# Nanobody variants against an OB domain protein from the Parcubacteria group

Target, an OB domain-containing protein (possibly one domain of it): MKHIGETASVRGVLVDAYTSASGTVFLDFCKNYKTCPFSGVIFADDAEQFGDLSRYAGTSITLTGKIVSYEGRAEIVLSSPSQLSQ

Starting nanobody: QVQLQESGGGLVQAGGSLRLSCAASGSTFSIKEMGWYRQAPGKLRELVAAISSRGIINYADSVKGRFTISRDNAKNTVYLQMNSLKAEDTAVYYCNALLYTEDTLKDYWGQGTQVTVSS

Co-folded model of the target and the binder:
Amino acid sequence: MKHIGETASVRGVLVDAYTSASGTVFLDFCKNYKTCPFSGVIFADDAEQFGDLSRYAGTSITLTGKIVSYEGRAEIVLSSPSQLSQ
Amino acid sequence: QVQLQESGGGLVQAGGSLRLSCAASGSTFSIKEMGWYRQAPGKLRELVAAISSRGIINYADSVKGRFTISRDNAKNTVYLQMNSLKAEDTAVYYCNALLYTEDTLKDYWGQGTQVTVSS
């Protein structure tokens, strides 16, 4: 069960770590992110802390963090590498 | 809740310069990034430049070296200095702010300002 504002842990196989043109990073767990129940989001200010996230593509990872609403979808905000584990 | 007010658009000769301004008002302390997008007729809206709250800057490849984004945090205003303008820069330019408040991420958009580059 997930609710906006609550902390959750979500585990899945990372499909893609997509960096938007503005520098925000999205961690996608579905081929079509629009139909996915969740994704991770890393603001541009925090992205450098995570290094090369493409190394996780195709691997199972766990995201732990607060669930937030973005355009009607649930996202987990990551601000520290400690929130991402294999 | 923010409001974005763009200014500085207009008609300019190719090779010329314009400076766009976007002033944010309201709950501005929650802004995580601001930037400029543009949309030409028949095309999708595209990023031009973005600046994060800590000053991380990203440009579209098509404008690198010609456009410069900057900000004045005291005024909650971002600027886009556009030099060496080309006909393909003709578009409506939109200011954007991404806010994070009360566990909600939300994009706010200005009304847009027309930039027209004549040959």

The site examined spanned target strands (including Val41, Lys66, Val68 to Tyr70 and Val77), loops (including Ile4, Ala21, Ser22, Phe43 and Glu71) and helical residues Ala44 and Asp45. All structures and binding effects here were computed, and none was measured at the bench.

Numbering is sequential along each chain, without an antibody scheme. Every change was made in the nanobody, whose binding loops are CDR1, CDR2 and CDR3. The starting design, which had no reliable pose on the target, served as the initial lead.

## Variant 1

Glycine 55 to arginine in CDR2, with aspartate 103 to tryptophan in CDR3, came out behind in the prediction. Both changes added bulk, but neither design settled into a dependable pose, so contacts offered no explanation.

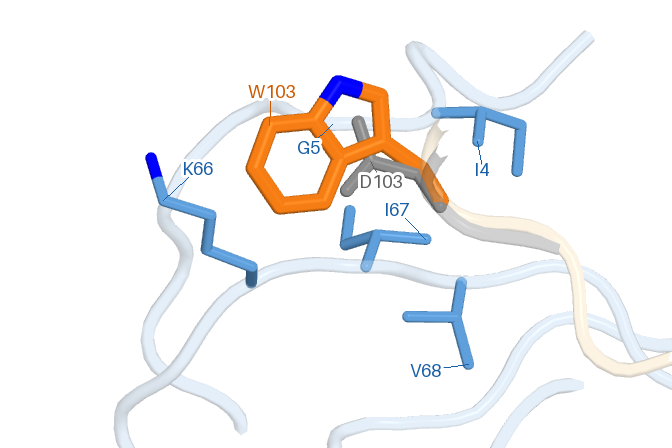
Aspartate 103 to tryptophan near target Ile4, Lys66 and Val68, with the old side chain gray, the new one orange and target residues blue. Only one of the repeated predictions is pictured each time, with dashes for its possible hydrogen bonds; some don't hold up in repeat predictions, and the text doesn't count them.

## Variant 2

Serine 52 to glycine and serine 53 to alanine, both in CDR2, were computed to be unfavorable. The pair removed two hydroxyl groups that could form hydrogen bonds, though the pose was too uncertain to show whether that mattered.

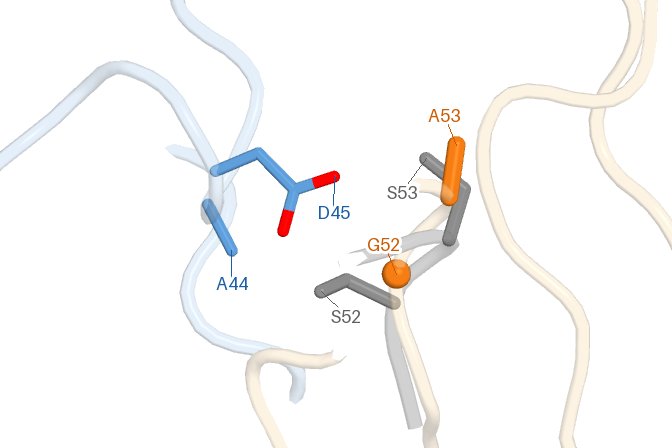
Serine 52 to glycine and serine 53 to alanine beside target Ala44 and Asp45.

## Variant 3

In CDR3, tyrosine 100 to tryptophan and aspartate 103 to glutamate came out behind in the prediction. Enlarging the ring and lengthening the acid left the nanobody's placement unresolved.

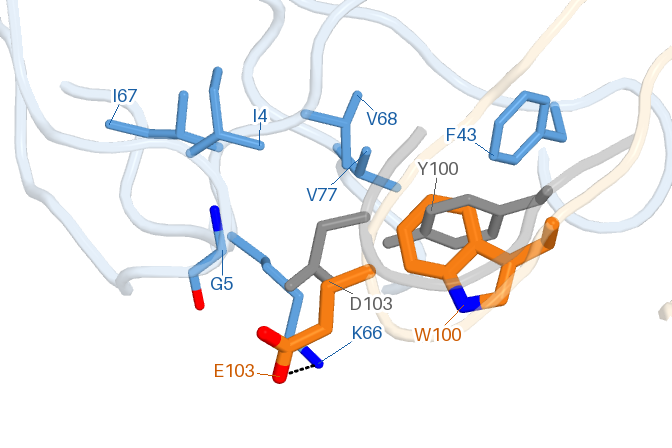
Tyrosine 100 to tryptophan and aspartate 103 to glutamate near target Phe43, Lys66, Val68 and Val77.

## Variant 4

Alanine 50 to threonine and arginine 54 to serine, in CDR2, were computed to be roughly neutral. A pose did emerge: Ser54 lay against target Val68 and Glu75, hydrogen bonding to the latter, and Thr50 grazed target Ser22. These contacts brought no clear advantage, and the starting design remained the current lead.

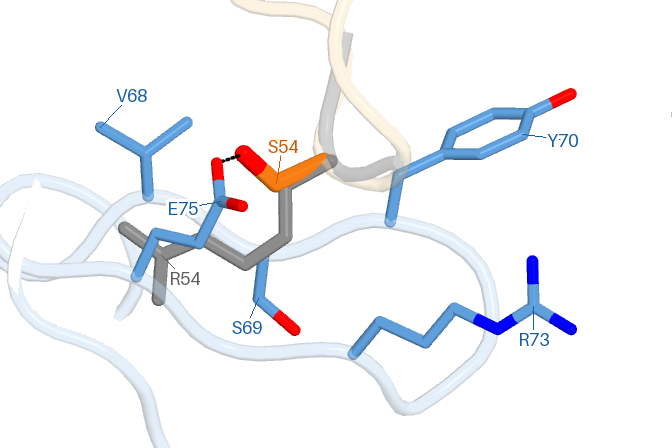
Arginine 54 to serine near target Val68, Tyr70 and Glu75, with the old binder overlaid on the new pose.

## Variant 5

The prediction put glycine 55 to alanine (CDR2) with aspartate 103 to serine (CDR3) behind the current lead. One change restricted the backbone and the other removed a charge, but no trustworthy interface was available to interpret them.

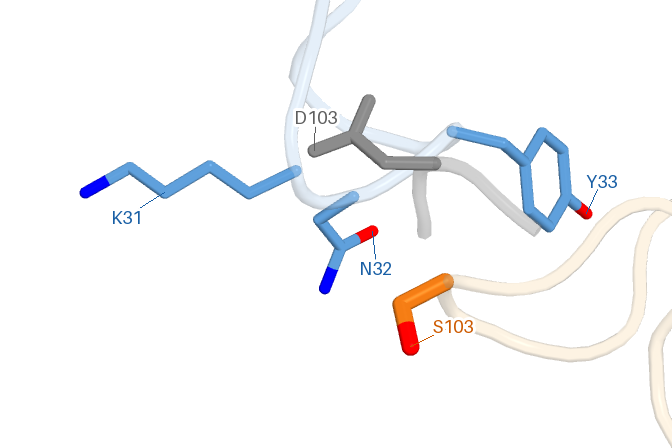
Aspartate 103 to serine near target Lys31, Asn32 and Tyr33, with the old binder overlaid on the new pose.

## Variant 6

Tyrosine 100 to phenylalanine and leucine 105 to threonine, in CDR3, were computed to be unfavorable. Position 100 lost a hydroxyl and position 105 became smaller and more polar. Neither could be assigned reliable contacts.

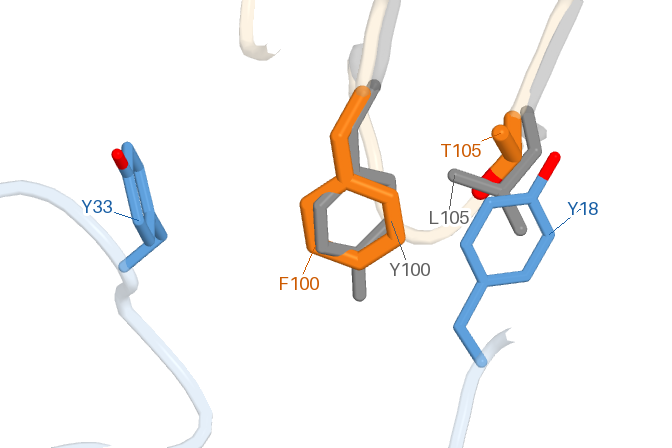
Tyrosine 100 to phenylalanine and leucine 105 to threonine near target Tyr18 and Tyr33, with the old binder overlaid on the new pose.

## Variant 7

Lysine 32 to valine in CDR1, paired with asparagine 58 to tyrosine in CDR2, came out behind in the prediction. Greater hydrophobicity here did not anchor the nanobody, and the cause of the decline was unclear.

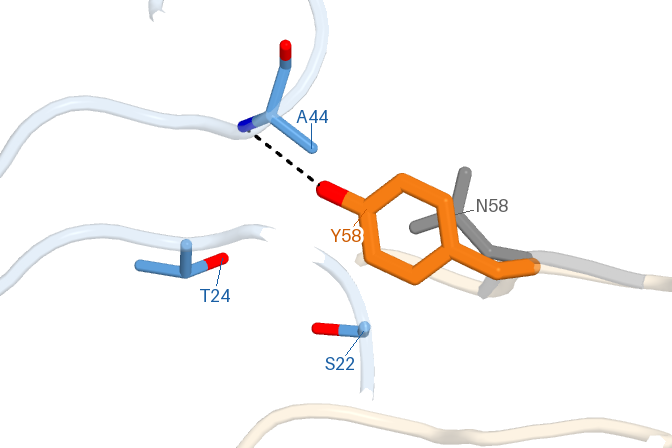
Asparagine 58 to tyrosine near target Ser22, Thr24 and Ala44, with the old binder overlaid on the new pose.

## Variant 8

For alanine 50 to proline and arginine 54 to asparagine, in CDR2, the computed effect was unfavorable. Proline lacks a backbone NH and may have disturbed the local structure, but without a credible pose this remained conjecture.

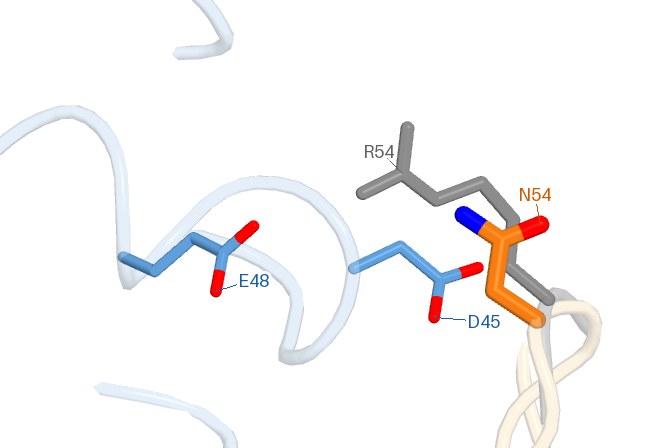
Arginine 54 to asparagine beside target Asp45 and Glu48.

## Variant 9

Serine 52 to asparagine (CDR2) and aspartate 107 to leucine (CDR3) came out behind in the prediction. With a larger polar group at one position and a hydrocarbon replacing an acid at the other, docking stayed ambiguous.

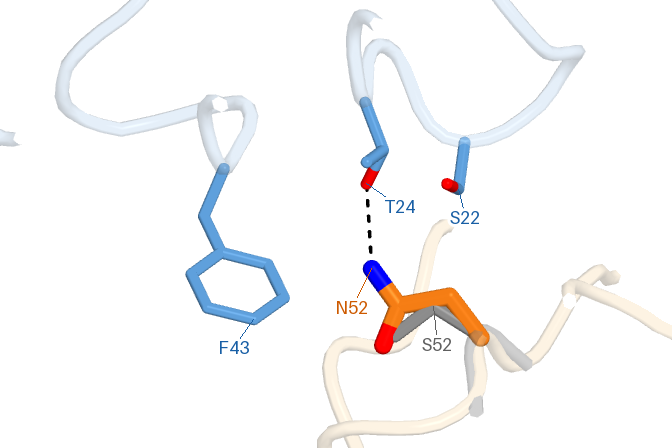
Serine 52 to asparagine near target Ser22, Thr24 and Phe43, with the old binder overlaid on the new pose.

## Variant 10

Serine 53 to glycine and arginine 54 to lysine, in CDR2, were computed to be favorable. The nanobody now took a defined pose, in which both residues made backbone hydrogen bonds to target Asp45 and Lys54 also rested against it. The loop may have fitted around this acid more readily, though neither change could be credited alone. This variant became the current lead.

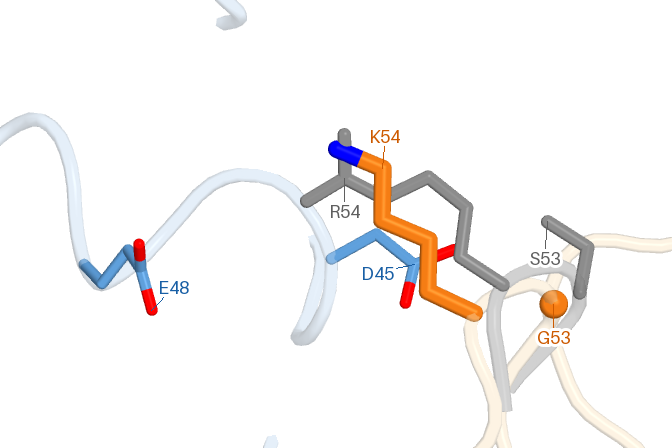
Serine 53 to glycine and arginine 54 to lysine beside target Asp45 and Glu48.

## Variant 11

Tyrosine 100 to tryptophan with aspartate 103 to serine, in CDR3, came out far behind in the prediction. In the current lead, Tyr100 sat against target Phe43, Val68 and Val77. Asp103 touched target Ile4 and Gly5, formed a salt bridge with Lys66 and bonded backbone to backbone with Ser69.

The variant lost its defined pose. Tryptophan may have been too large for the hydrophobic patch, or serine too short to reach target Lys66.

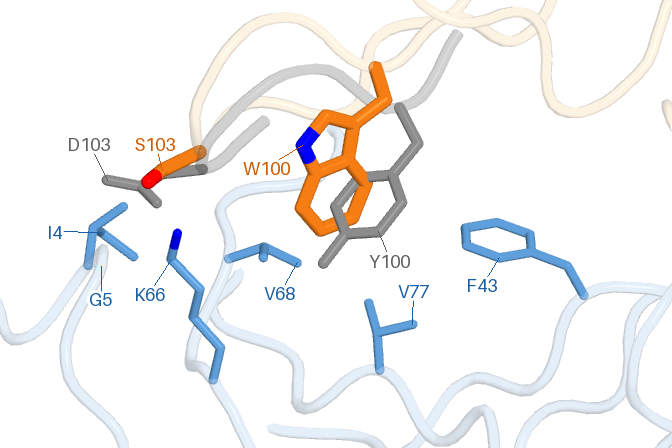
Tyrosine 100 to tryptophan and aspartate 103 to serine near target Phe43, Lys66, Val68 and Val77.

## Variant 12

Glycine 53 to arginine (CDR2) and leucine 105 to aspartate (CDR3) were computed to be unfavorable. Gly53 had bonded to target Asp45, while Leu105 had covered target Phe43 and Tyr70 and shared a backbone hydrogen bond with Ser69. No reliable pose survived. Burying a carboxylate against aromatic rings is costly, making Asp105 a plausible cause.

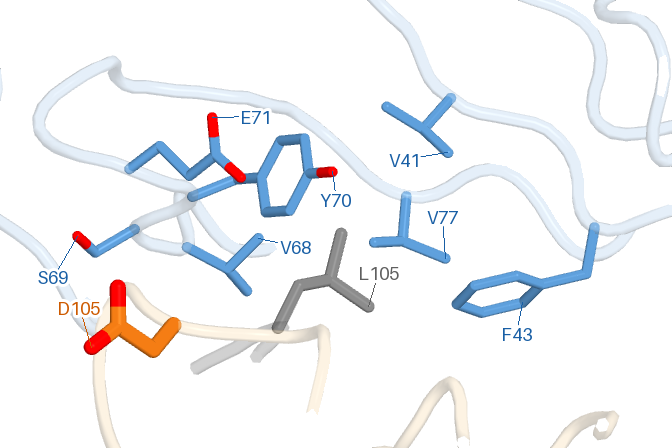
Leucine 105 to aspartate near target Val41, Phe43, Val68 and Tyr70, with the variant overlaid on the earlier pose.

## Variant 13

Aspartate 103 to asparagine and leucine 105 to isoleucine, in CDR3, came out far ahead in the prediction. Ile105 kept leucine's contacts with target Phe43 and Tyr70 and added Val41, Val68 and Val77. Asn103 exchanged the salt bridge to target Lys66 for a hydrogen bond, staying against Ile4 but leaving Gly5. Both retained their backbone bonds to target Ser69, and nanobody Leu98 gained contact with target Tyr70.

Isoleucine's branching probably filled the patch better, and a neutral amide may have been easier to bury than an acid. Their contributions were not separated, and both passed into the new lead.

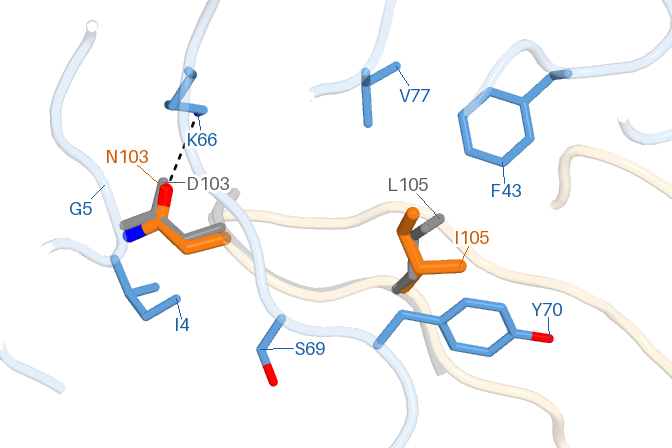
Aspartate 103 to asparagine and leucine 105 to isoleucine near target Phe43, Lys66, Ser69, Tyr70 and Val77.

## Variant 14

The computed effect of leucine 98 to phenylalanine with aspartate 107 to leucine, in CDR3, was unfavorable. Leu98 had touched target Phe43 and Tyr70, whereas Phe98 met only Tyr70. Asp107 had hydrogen bonded to target Tyr70 despite lying near the like-charged Glu71, and Leu107 found no lasting partner. Relieving that repulsion apparently did not repay the lost contacts.

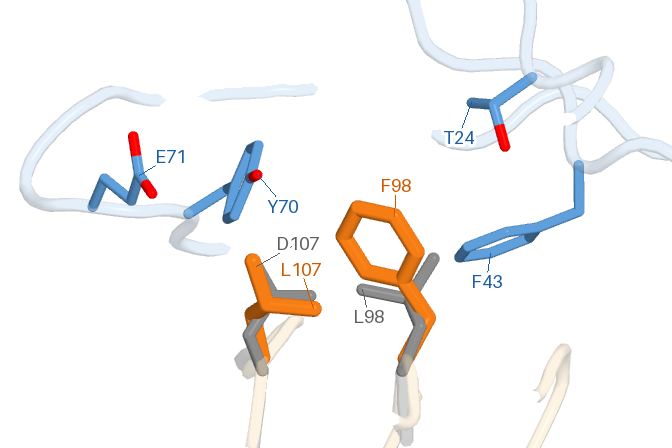
Leucine 98 to phenylalanine and aspartate 107 to leucine near target Phe43, Tyr70 and Glu71.

## Variant 15

Glutamate 33 to threonine in CDR1 and glycine 53 to arginine in CDR2 came out ahead in the prediction. Glu33's hydrogen bond to target Ser22 gave way to Thr33's faint contact with Ser22 and Ala44, while Arg53 preserved the backbone bond to target Asp45.

The contacts did not explain the gain, although a more positive nanobody may have suited the region around that acid. Arginine's acceptance here also pointed toward Asp105 as the problem in variant 12. Both changes joined the current lead.

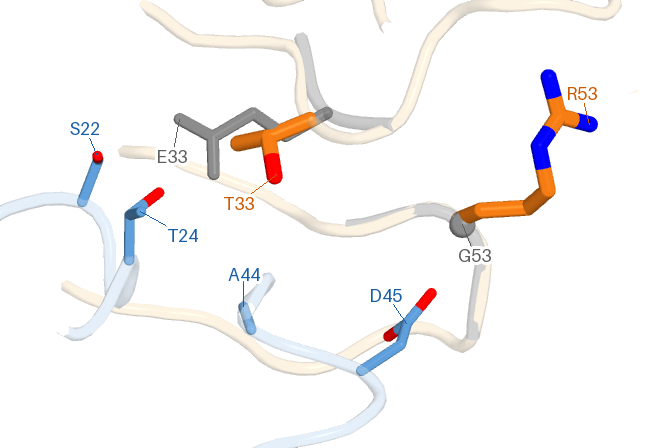
Glutamate 33 to threonine and glycine 53 to arginine near target Ser22, Ala44 and Asp45.

## Variant 16

Threonine 33 to glutamate (CDR1) and asparagine 103 to valine (CDR3) were computed to be unfavorable. Glu33 restored the hydrogen bond to target Ser22. Val103 held on to target Ile4 and the Ser69 backbone, but its nonpolar side chain could not bond to Lys66.

Elsewhere, Ile105 regained contact with target Val77, while Arg53 lost its bond to target Asp45 and Leu98 parted from target Tyr70. The returning acid, the missing amide or both could have been responsible.

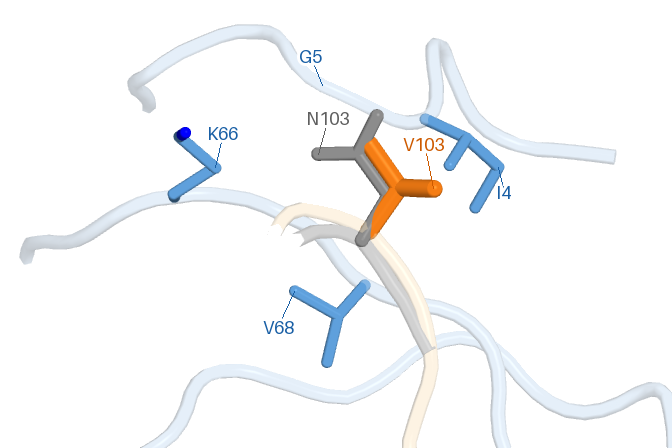
Asparagine 103 to valine near target Ile4, Lys66 and Val68.

## Variant 17

Serine 52 to tyrosine (CDR2) with leucine 98 to phenylalanine (CDR3) came out far behind in the prediction. Ser52 had hydrogen bonded to target Asp45, and Leu98 had rested on target Phe43 and Tyr70. The variant could no longer be placed with confidence. Since Phe98 had allowed a pose in variant 14, crowding by Tyr52 seemed the likelier cause.

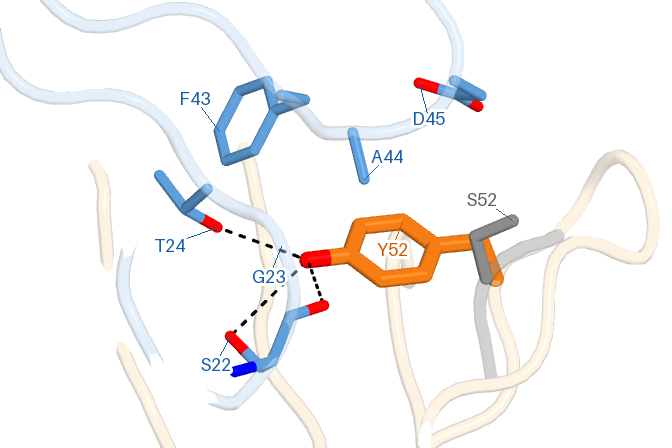
Serine 52 to tyrosine near target Ser22, Phe43, Ala44 and Asp45.

## Variant 18

Lysine 54 to arginine and asparagine 58 to lysine, in CDR2, came out about level in the prediction. Arg54 reproduced lysine's packing and backbone bond with target Asp45, suggesting that either basic residue could serve. Lys58 extended asparagine's contact with target Ser22 to Gly23 without evident benefit. The current lead was kept.

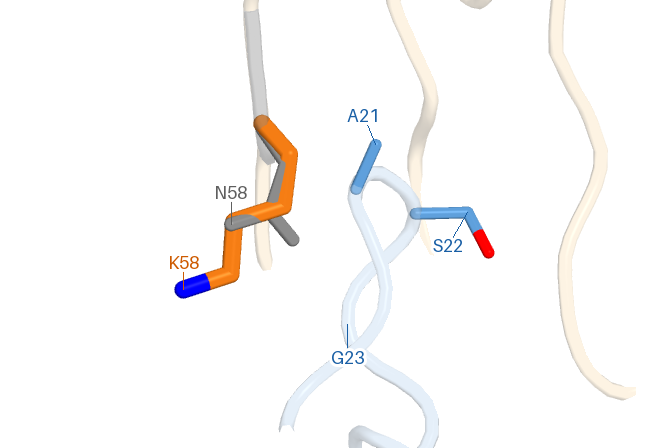
Asparagine 58 to lysine beside target Ala21, Ser22 and Gly23.

## The final design

Variant 15 was the best overall, with a confidently modelled interface and a predicted standing far above the start. It carried Thr33, Arg53, Lys54, Asn103 and Ile105.

Final nanobody: QVQLQESGGGLVQAGGSLRLSCAASGSTFSIKTMGWYRQAPGKLRELVAAISRKGIINYADSVKGRFTISRDNAKNTVYLQMNSLKAEDTAVYYCNALLYTENTIKDYWGQGTQVTVSS

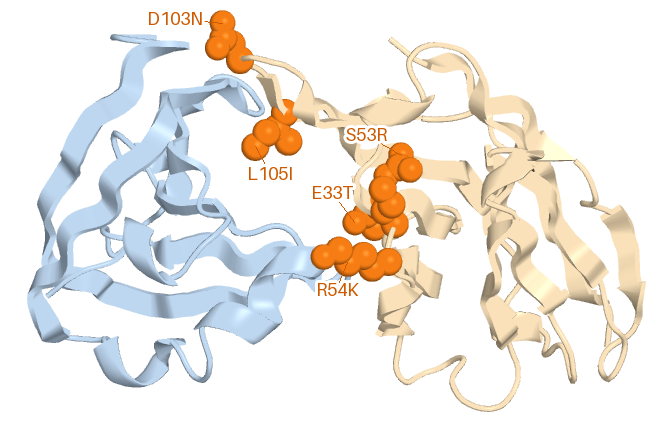
The final complex, with the target pale blue, the nanobody pale orange and side chains that differ from the start as orange spheres.

## What this target wants from a binder

The predictions favored close hydrophobic packing on target Val41, Phe43, Val68, Tyr70 and Val77. CDR3 covered this patch with leucine at 98, tyrosine at 100 and isoleucine at 105, while CDR1 Lys32 also leaned on target Phe43.

Around the patch, they favored hydrogen bonds: nanobody 103 and 105 to the target Ser69 backbone, Asn103's neutral amide and a backbone bond from Glu102 to target Lys66, and Asp107 to target Tyr70.

At target Asp45, the preferred arrangement was a small hydroxyl at 52 and backbone bonds from 53 and 54, with arginine at 53 and either lysine or arginine at 54. Threonine suited nearby position 33, and nanobody Leu47, Ala50 and Asn58 lay against the target loop around Ser22.

The predictions argued against larger rings at 52, 98 or 100, an acid at 33 or 105, and nonpolar replacements at 103 or 107. Because changes came in pairs, these preferences remain inferences about each position.